# Mutating a minibinder against an SCP2 domain-containing protein

The target is an SCP2 domain-containing protein from Gammaproteobacteria.

Target sequence: MSVEKIFEKLEQSFNAEAAQGLDLVFQFNIEDDKTYHLVINDGTCKLHEGAHDDPSVTLIMNSETLEEVVSGETDGMQAFMAGQLRAEGDMMLATKLGDLFKMG

Starting binder: MKKFKNLTPEEKFFLIAISFLFMILRIQFLLEDDPDFGEDDAEKIMDENFDKLSKAYKGDPKASKFIKQFKKQFKKAIKKAFKK

Predicted complex (target, then binder):
Amino acid sequence: MSVEKIFEKLEQSFNAEAAQGLDLVFQFNIEDDKTYHLVINDGTCKLHEGAHDDPSVTLIMNSETLEEVVSGETDGMQAFMAGQLRAEGDMMLATKLGDLFKMG
Amino acid sequence: MKKFKNLTPEEKFFLIAISFLFMILRIQFLLEDDPDFGEDDAEKIMDENFDKLSKAYKGDPKASKFIKQFKKQFKKAIKKAFKK
Repeated sequence: MSVEKIFEKLEQSFNAEAAQGLDLVFQFNIEDDKTYHLVINDGTCKLHEGAHDDPSVTLIMNSETLEEVVSGETDGMQAFMAGQLRAEGDMMLATKLGDLFKMG
Repeated sequence: MKKFKNLTPEEKFFLIAISFLFMILRIQFLLEDDPDFGEDDAEKIMDENFDKLSKAYKGDPKASKFIKQFKKQFKKAIKKAFKK
């Protein structure tokens, strides 16, 4: 499982209904790989490589941590408590990450 | 290393949200990679995640309500994902 495939899957999982009226940028700094950001504008989501000029929230982790939390080898709460996953920016906007994406 | 009791309310809700985000990604890759992965397997992953979060946030009614809202959404989403 590669970092690029994880972010492609995340973009594909976007829930447009949950994103109506939202205008925000989620950035992901994968320390030993690339930086990615998701631009969300009123029901659309687009993945970009690179840093955004003014992200709403940035998540920081290395590729091993990302792969482990996605595989279930570690959980996101444990990674955050250990300092392996970090966040900067508007933490309340970051709570949208939990409902902006869907399984189907 | 952070301690749970020292987290801000914002950090506590953030942790709930990213926990469910990573669970979604995990289930989506399992659906793609494991032909034997079924609805019961997805519900087990969701229940394990919900139980872990509920235990960690015991005694916090706002966080517990937030966790229950996510679980309700994902139960519905799992059923929809395994329908034709």

All structures and outcomes here are computed rather than measured, so every verdict on binding is a prediction.

## The first helix and the N-terminal loop

Ala17, in the binder's first helix, rests against target Thr95. What does A17I do?

The mutant scores below the starting design and is dropped. Ile17 reaches target Leu97 as well as Thr95, but binder Leu21 loses its contacts with target Leu97 and Phe101. Isoleucine branches close to the backbone, and that rigid bulk may push a useful neighbor out of place.

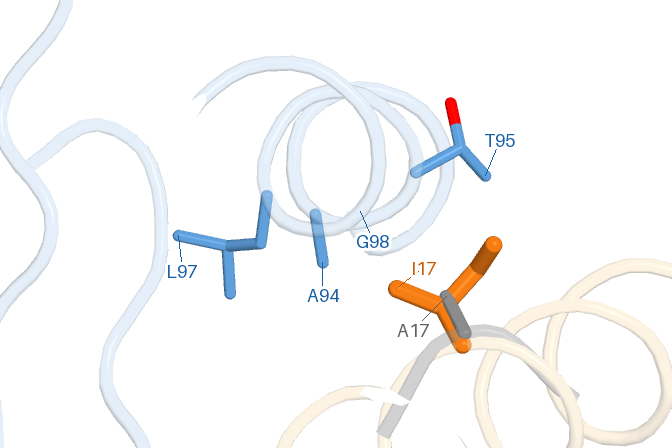
A17I beside target Thr95 and Leu97, with the old side chain gray, the new one orange and target residues blue. Only one of the repeated predictions is pictured each time, with dashes for its possible hydrogen bonds; the discussion ignores those that don't recur across predictions.

Binder Phe4, in the N-terminal loop, touches target Met77. In the first helix, Phe14 sits among target Leu59, Phe80, Leu85, Ala87, Met91 and Ala94, Leu21 meets target Leu97 and Phe101, and Leu25 meets target Lys9, Leu10 and Val70. How does F4I+F14L+L21E+L25G fare?

It scores far below the starting design and cannot be placed reliably on the target, so its contacts are unknown. Shrinking hydrophobic side chains, putting a charge against a nonpolar surface and adding glycine to a helix could all contribute.

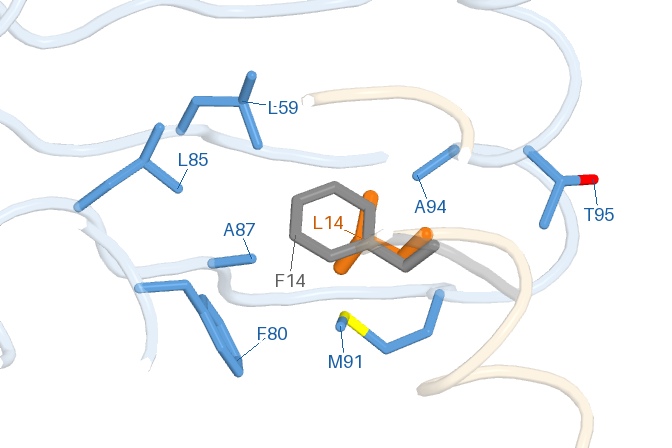
F14L, with the mutant laid onto the earlier design's pose, among target Leu59, Phe80, Leu85 and Met91.

At the tip of the binder's loop, Met1 lies against target Ala82. What follows from M1S?

This mutant scores above the starting design and becomes the best design so far. Ser1 only grazes target Met81 and Ala82, so the contacts do not explain the gain. A small polar residue may simply suit a chain end.

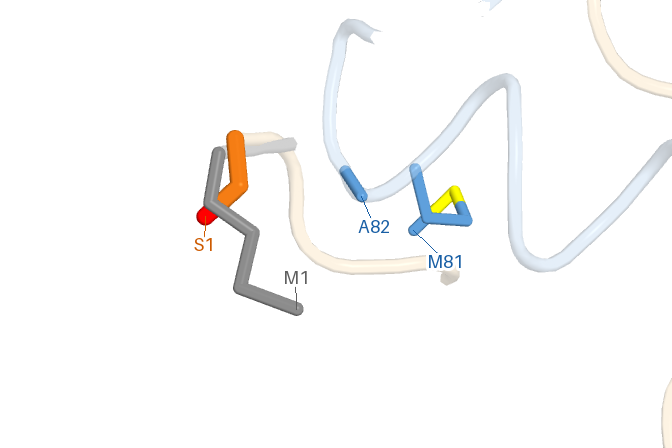
M1S near target Met81 and Ala82.

## Around target Met77, Phe80 and Met81

Ala56, in the binder's second helix, touches target Met77. With Ser1 carried forward, how does A56Y compare?

It scores about level with the best design so far and is not kept. Tyr56 still meets target Met77, now joined by binder Tyr57, while binder Ile18 loses target Gly76. The site seems to have room for a ring without needing one.

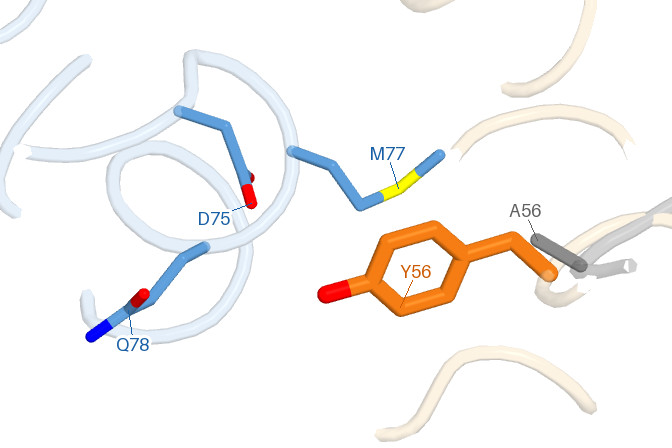
A56Y beside target Asp75, Met77 and Gln78.

The binder's loop also reaches target Met77, through Phe4. What happens with F4V?

The result is essentially a tie, and Phe4 stays. Val4 lies against target Met81 instead, while binder Leu7 gains target Phe80 and binder Tyr57 picks up target Met77. These neighbors may make up for the missing ring.

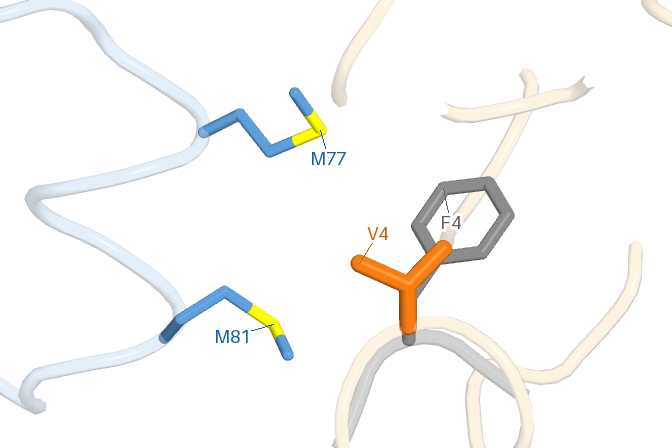
F4V near target Met77 and Met81.

In the first helix, binder Glu11 rests on target Phe80 and Met91, Phe13 grazes target Thr95, and Leu25 meets target Lys9, Leu10 and Val70. Leu53, in the second, brushes target Met77. Where does E11K+F13R+L25I+L53Q land?

It lands far below the best design so far. Lys11 adds a hydrogen bond to the backbone of target Ala87, Gln53 forms one with target Asp75, and Arg13 remains peripheral. Ile25 trades target Lys9 for Ile6, and binder Phe14 loses target Phe80 and Leu85. Disturbed hydrophobic packing may outweigh the new bonds, though no single mutation can be blamed.

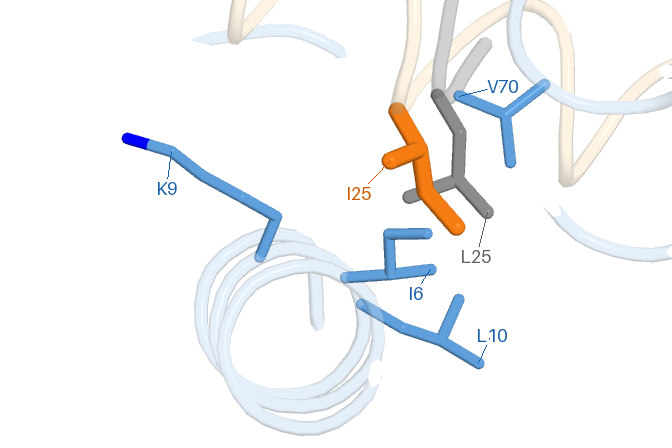
L25I among target Ile6, Lys9, Leu10 and Val70.

In the binder's loop, Ser1 grazes target Met81 and Ala82, and Leu7 rests on that same methionine. On the helices, binder Glu10 touches target Met92 and Leu53 brushes target Met77. What comes of S1M+L7Y+E10Y+L53F?

The mutant scores far below the best design so far. Each ring finds a partner: Tyr7 has target Phe80 and Met81, Tyr10 has target Met92, and Phe53 has target Met77. However, binder Glu11 loses target Phe80, and binder Ile18 and Phe22 lose target Gly76. The added bulk may shift the first helix, and undoing M1S may also cost something.

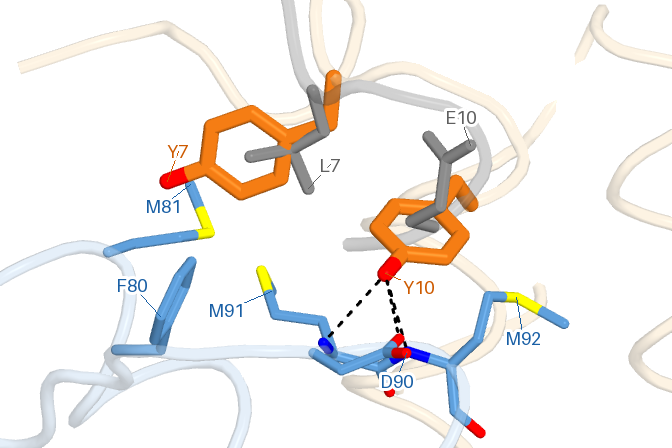
L7Y+E10Y beside target Phe80, Met81, Met91 and Met92.

Binder Lys2, in the loop, shares a backbone-to-backbone hydrogen bond with target Met81. What is the effect of K2M?

There is little change from the best design so far, which keeps Lys2. Met2 preserves the bond and also leans on target Met81. A bond between backbones needs no particular side chain, which may explain the tolerance.

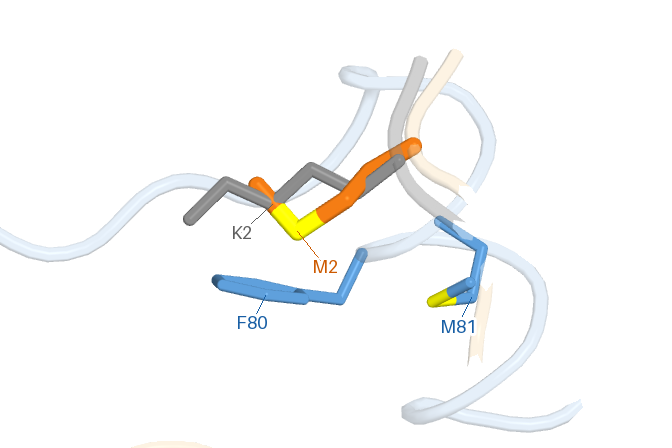
K2M near target Phe80 and Met81.

From the first helix, binder Phe14 reaches into the pocket of target Leu59, Phe80, Leu85, Ala87, Met91 and Ala94. How does F14V do?

It scores below the best design so far. Val14 retains only target Met91 and Ala94. Valine is hydrophobic too, but probably too short to fill the pocket, and it is less suited to a helix.

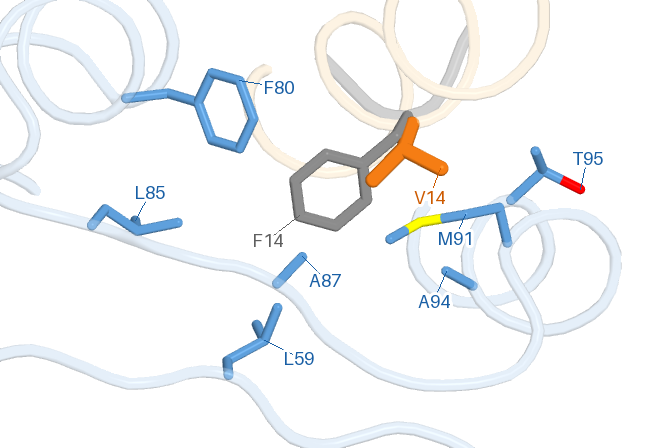
F14V among target Leu59, Phe80, Leu85, Ala87, Met91 and Ala94.

Tyr57, in the binder's second helix, makes only glancing contact with target Met77. What about Y57L?

The two designs score about alike, and Tyr57 is retained. Leu57 has no consistent target contact, and binder Arg26 loses its hydrogen bond to the backbone of target Ser71. Neither interaction appears decisive here.

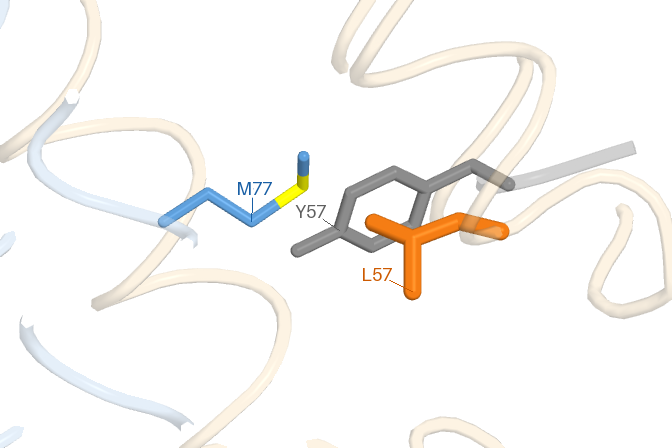
Y57L near target Met77.

## The target's C-terminal stretch

Binder Gln28, in the first helix, touches target Lys9 and hydrogen-bonds to target Ser13 and the Lys102 backbone. Earlier in the binder, Lys3 grazes target Met81, Phe4 meets target Met77, and Glu10 meets target Met92. How does K3D+F4A+E10Q+Q28D compare?

It scores on a par with the best design so far and is set aside. Asp28 keeps target Lys9 and Ser13, adds Met103 and moves its backbone bond to Gly104. Gln10 still touches target Met92, while Asp3 and Ala4 skim target Met81. One polar arrangement seems able to replace another.

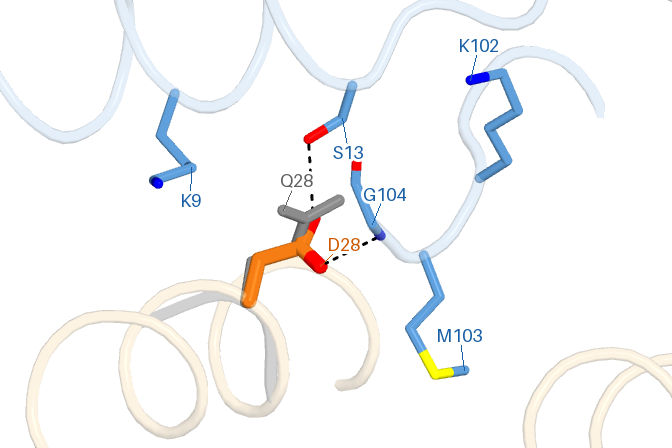
Q28D beside target Lys9, Ser13, Lys102, Met103 and Gly104.

Glu11, in the binder's first helix, lies along target Phe80 and Met91. What does removing its charge with E11Q do?

The mutant scores much the same and is not adopted. Gln11 keeps both contacts, suggesting that they depend on the side chain's shape more than its negative charge.

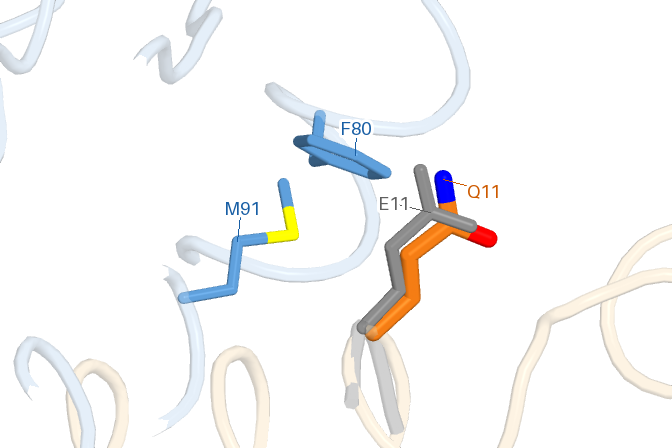
E11Q against target Phe80 and Met91.

Ala81, in the binder's third helix, just reaches target Met103. Where does A81N fall?

It falls about level with the best design so far, so Ala81 stays. Asn81 makes fuller contact with target Met103, but a polar amide probably gains little from a nonpolar partner.

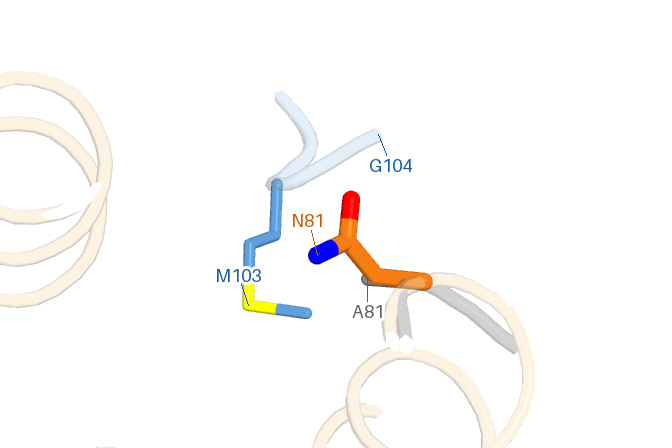
A81N near target Met103 and Gly104.

Back in the first helix, binder Ala17 still rests on target Thr95. What happens with A17Q?

It scores neither clearly above nor below the best design so far, and is not kept. Gln17 touches target Thr95 and Gly98 and hydrogen-bonds to both backbones. Unlike isoleucine, it is unbranched near its base and leaves binder Leu21's contacts intact. Its new bonds may only repay the cost of shedding water.

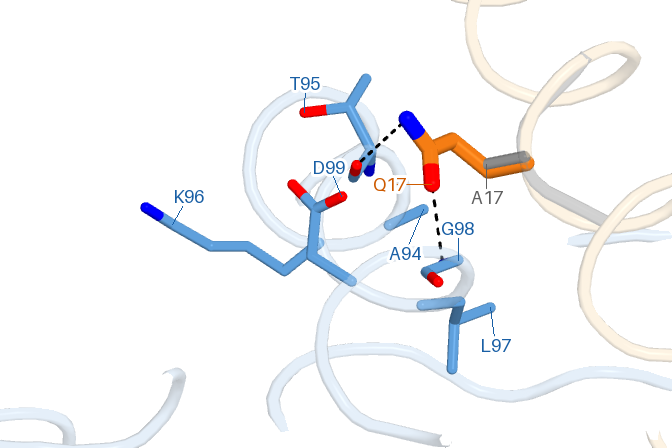
A17Q beside target Thr95, Leu97 and Gly98.

In the third helix, binder Phe70 lies on target Gly98 and Asp99, and Ile78 on target Met103. Binder Lys3 and Phe13 skim target Met81 and Thr95, respectively. How does K3R+F13L+F70Y+I78K fare?

It roughly matches the best design so far, which stands. Tyr70 keeps target Gly98 and hydrogen-bonds to the Thr95 backbone. Arg3 meets target Met81, Leu13 meets target Met92, and Lys78 still touches target Met103. These positions look permissive, although opposing effects could be cancelling.

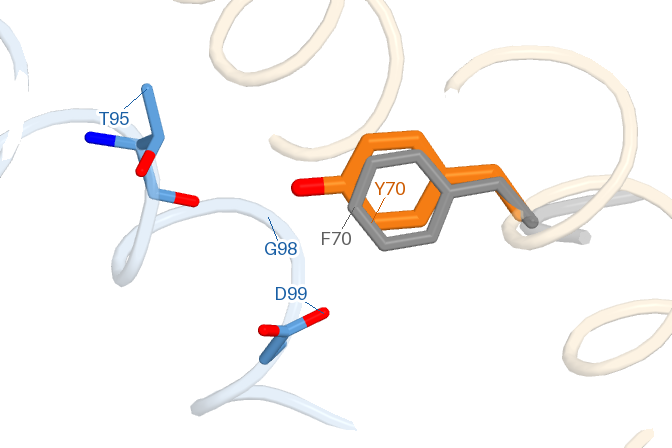
F70Y beside target Thr95, Gly98 and Asp99.

Ile24, in the binder's first helix, touches target Lys102. What does I24Q bring?

It scores about the same, and Ile24 remains. Gln24 adds target Phe101 and hydrogen-bonds to the Lys102 backbone, while binder Gln28 loses its own bond to that backbone. The bond seems merely to change hands.

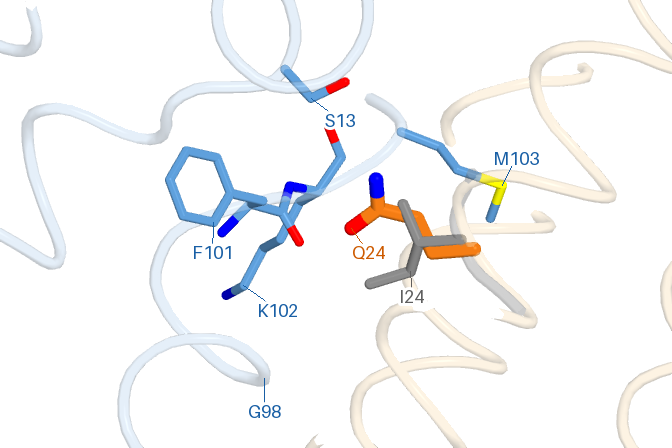
I24Q near target Phe101, Lys102 and Met103.

## Along the middle of the binder's first helix

Binder Ala17 rests on target Thr95, and Phe20, a turn away, grazes target Gly98. Binder Lys2 has its backbone bond to target Met81, and Tyr57 brushes target Met77. What is the result of K2L+A17G+F20Y+Y57F?

The mutant scores above the best design so far and replaces it, carrying all four mutations forward. Leu2 gives up the backbone bond and meets target Gln78, Tyr20 settles on target Gly98, and Phe57 on target Met77. Gly17 only skims target Ala94 and Thr95, while binder Phe13 gains target Met92 and Ile24 gains target Gly98 and Met103. Less bulk at position 17 may let this face of the helix sit closer, but the credit belongs to the combination.

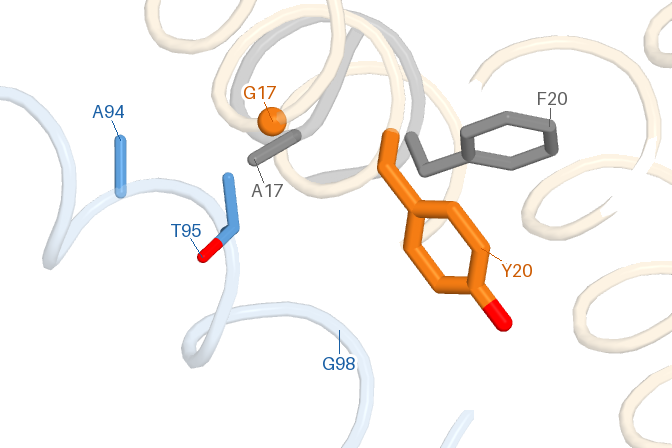
A17G+F20Y beside target Ala94, Thr95 and Gly98.

In this design, binder Leu25 sits among target Ile6, Leu10 and Val70, and Phe13 touches target Met92. Binder Lys3 grazes target Met81, and Gly17 skims target Ala94 and Thr95. How does K3R+F13I+G17S+L25Y do?

It scores far below the best design so far. Arg3 and Ile13 keep their predecessors' contacts, Ser17 presses on target Ala94 and Thr95, and Tyr25 exchanges target Leu10 for Lys9. Tyrosine may fit the leucine's site poorly, and serine may hinder close approach, but their effects cannot be separated.

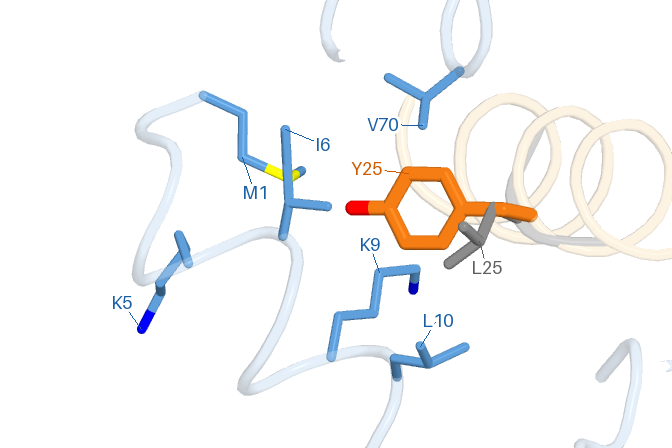
L25Y among target Ile6, Lys9, Leu10 and Val70.

## The whole interface

The best design overall carries M1S+K2L+A17G+F20Y+Y57F. It scores far above the starting design, and its interface is predicted with confidence.

Final binder: SLKFKNLTPEEKFFLIGISYLFMILRIQFLLEDDPDFGEDDAEKIMDENFDKLSKAFKGDPKASKFIKQFKKQFKKAIKKAFKK

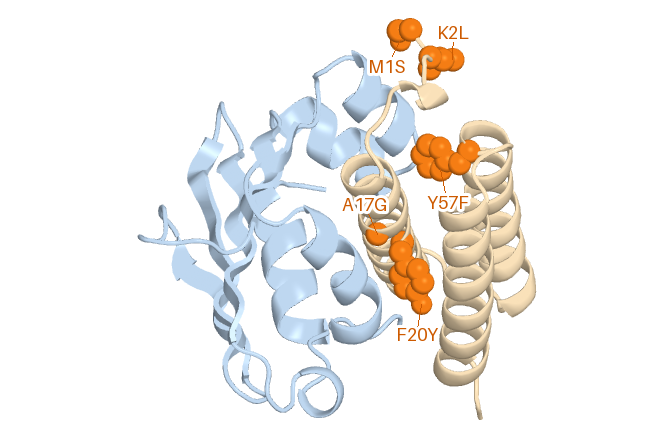
The final complex, with the target pale blue, the binder pale orange and side chains that differ from the start as orange spheres.

The predictions favor a binder whose first helix presents a well-fitted hydrophobic face. Position 14 prefers a large nonpolar side chain such as phenylalanine for the pocket around target Leu59, Phe80 and Met91. Binder Leu21 covers target Leu97 and Phe101, and Leu25 covers target Ile6, Leu10 and Val70. Both are worth keeping: every mutant replacing either scores far lower, though always with other mutations present.

Around this core, the predictions favor serine at binder position 1 and, as a set, Leu2, a minimal Gly17, Tyr20 against target Gly98 and Phe57 against target Met77. Binder Gln28 and Glu32 supply polar partners for target Ser13 and Lys9. Binder positions 4, 24, 56 and 81 accept the single substitutions tried without benefit.

The predictions argue against shrinking Phe14, placing isoleucine at position 17 or adding several bulky rings around the rim at once. Extra hydrogen bonds alone bring no predicted gain in binding, so the fit of the hydrophobic face comes first.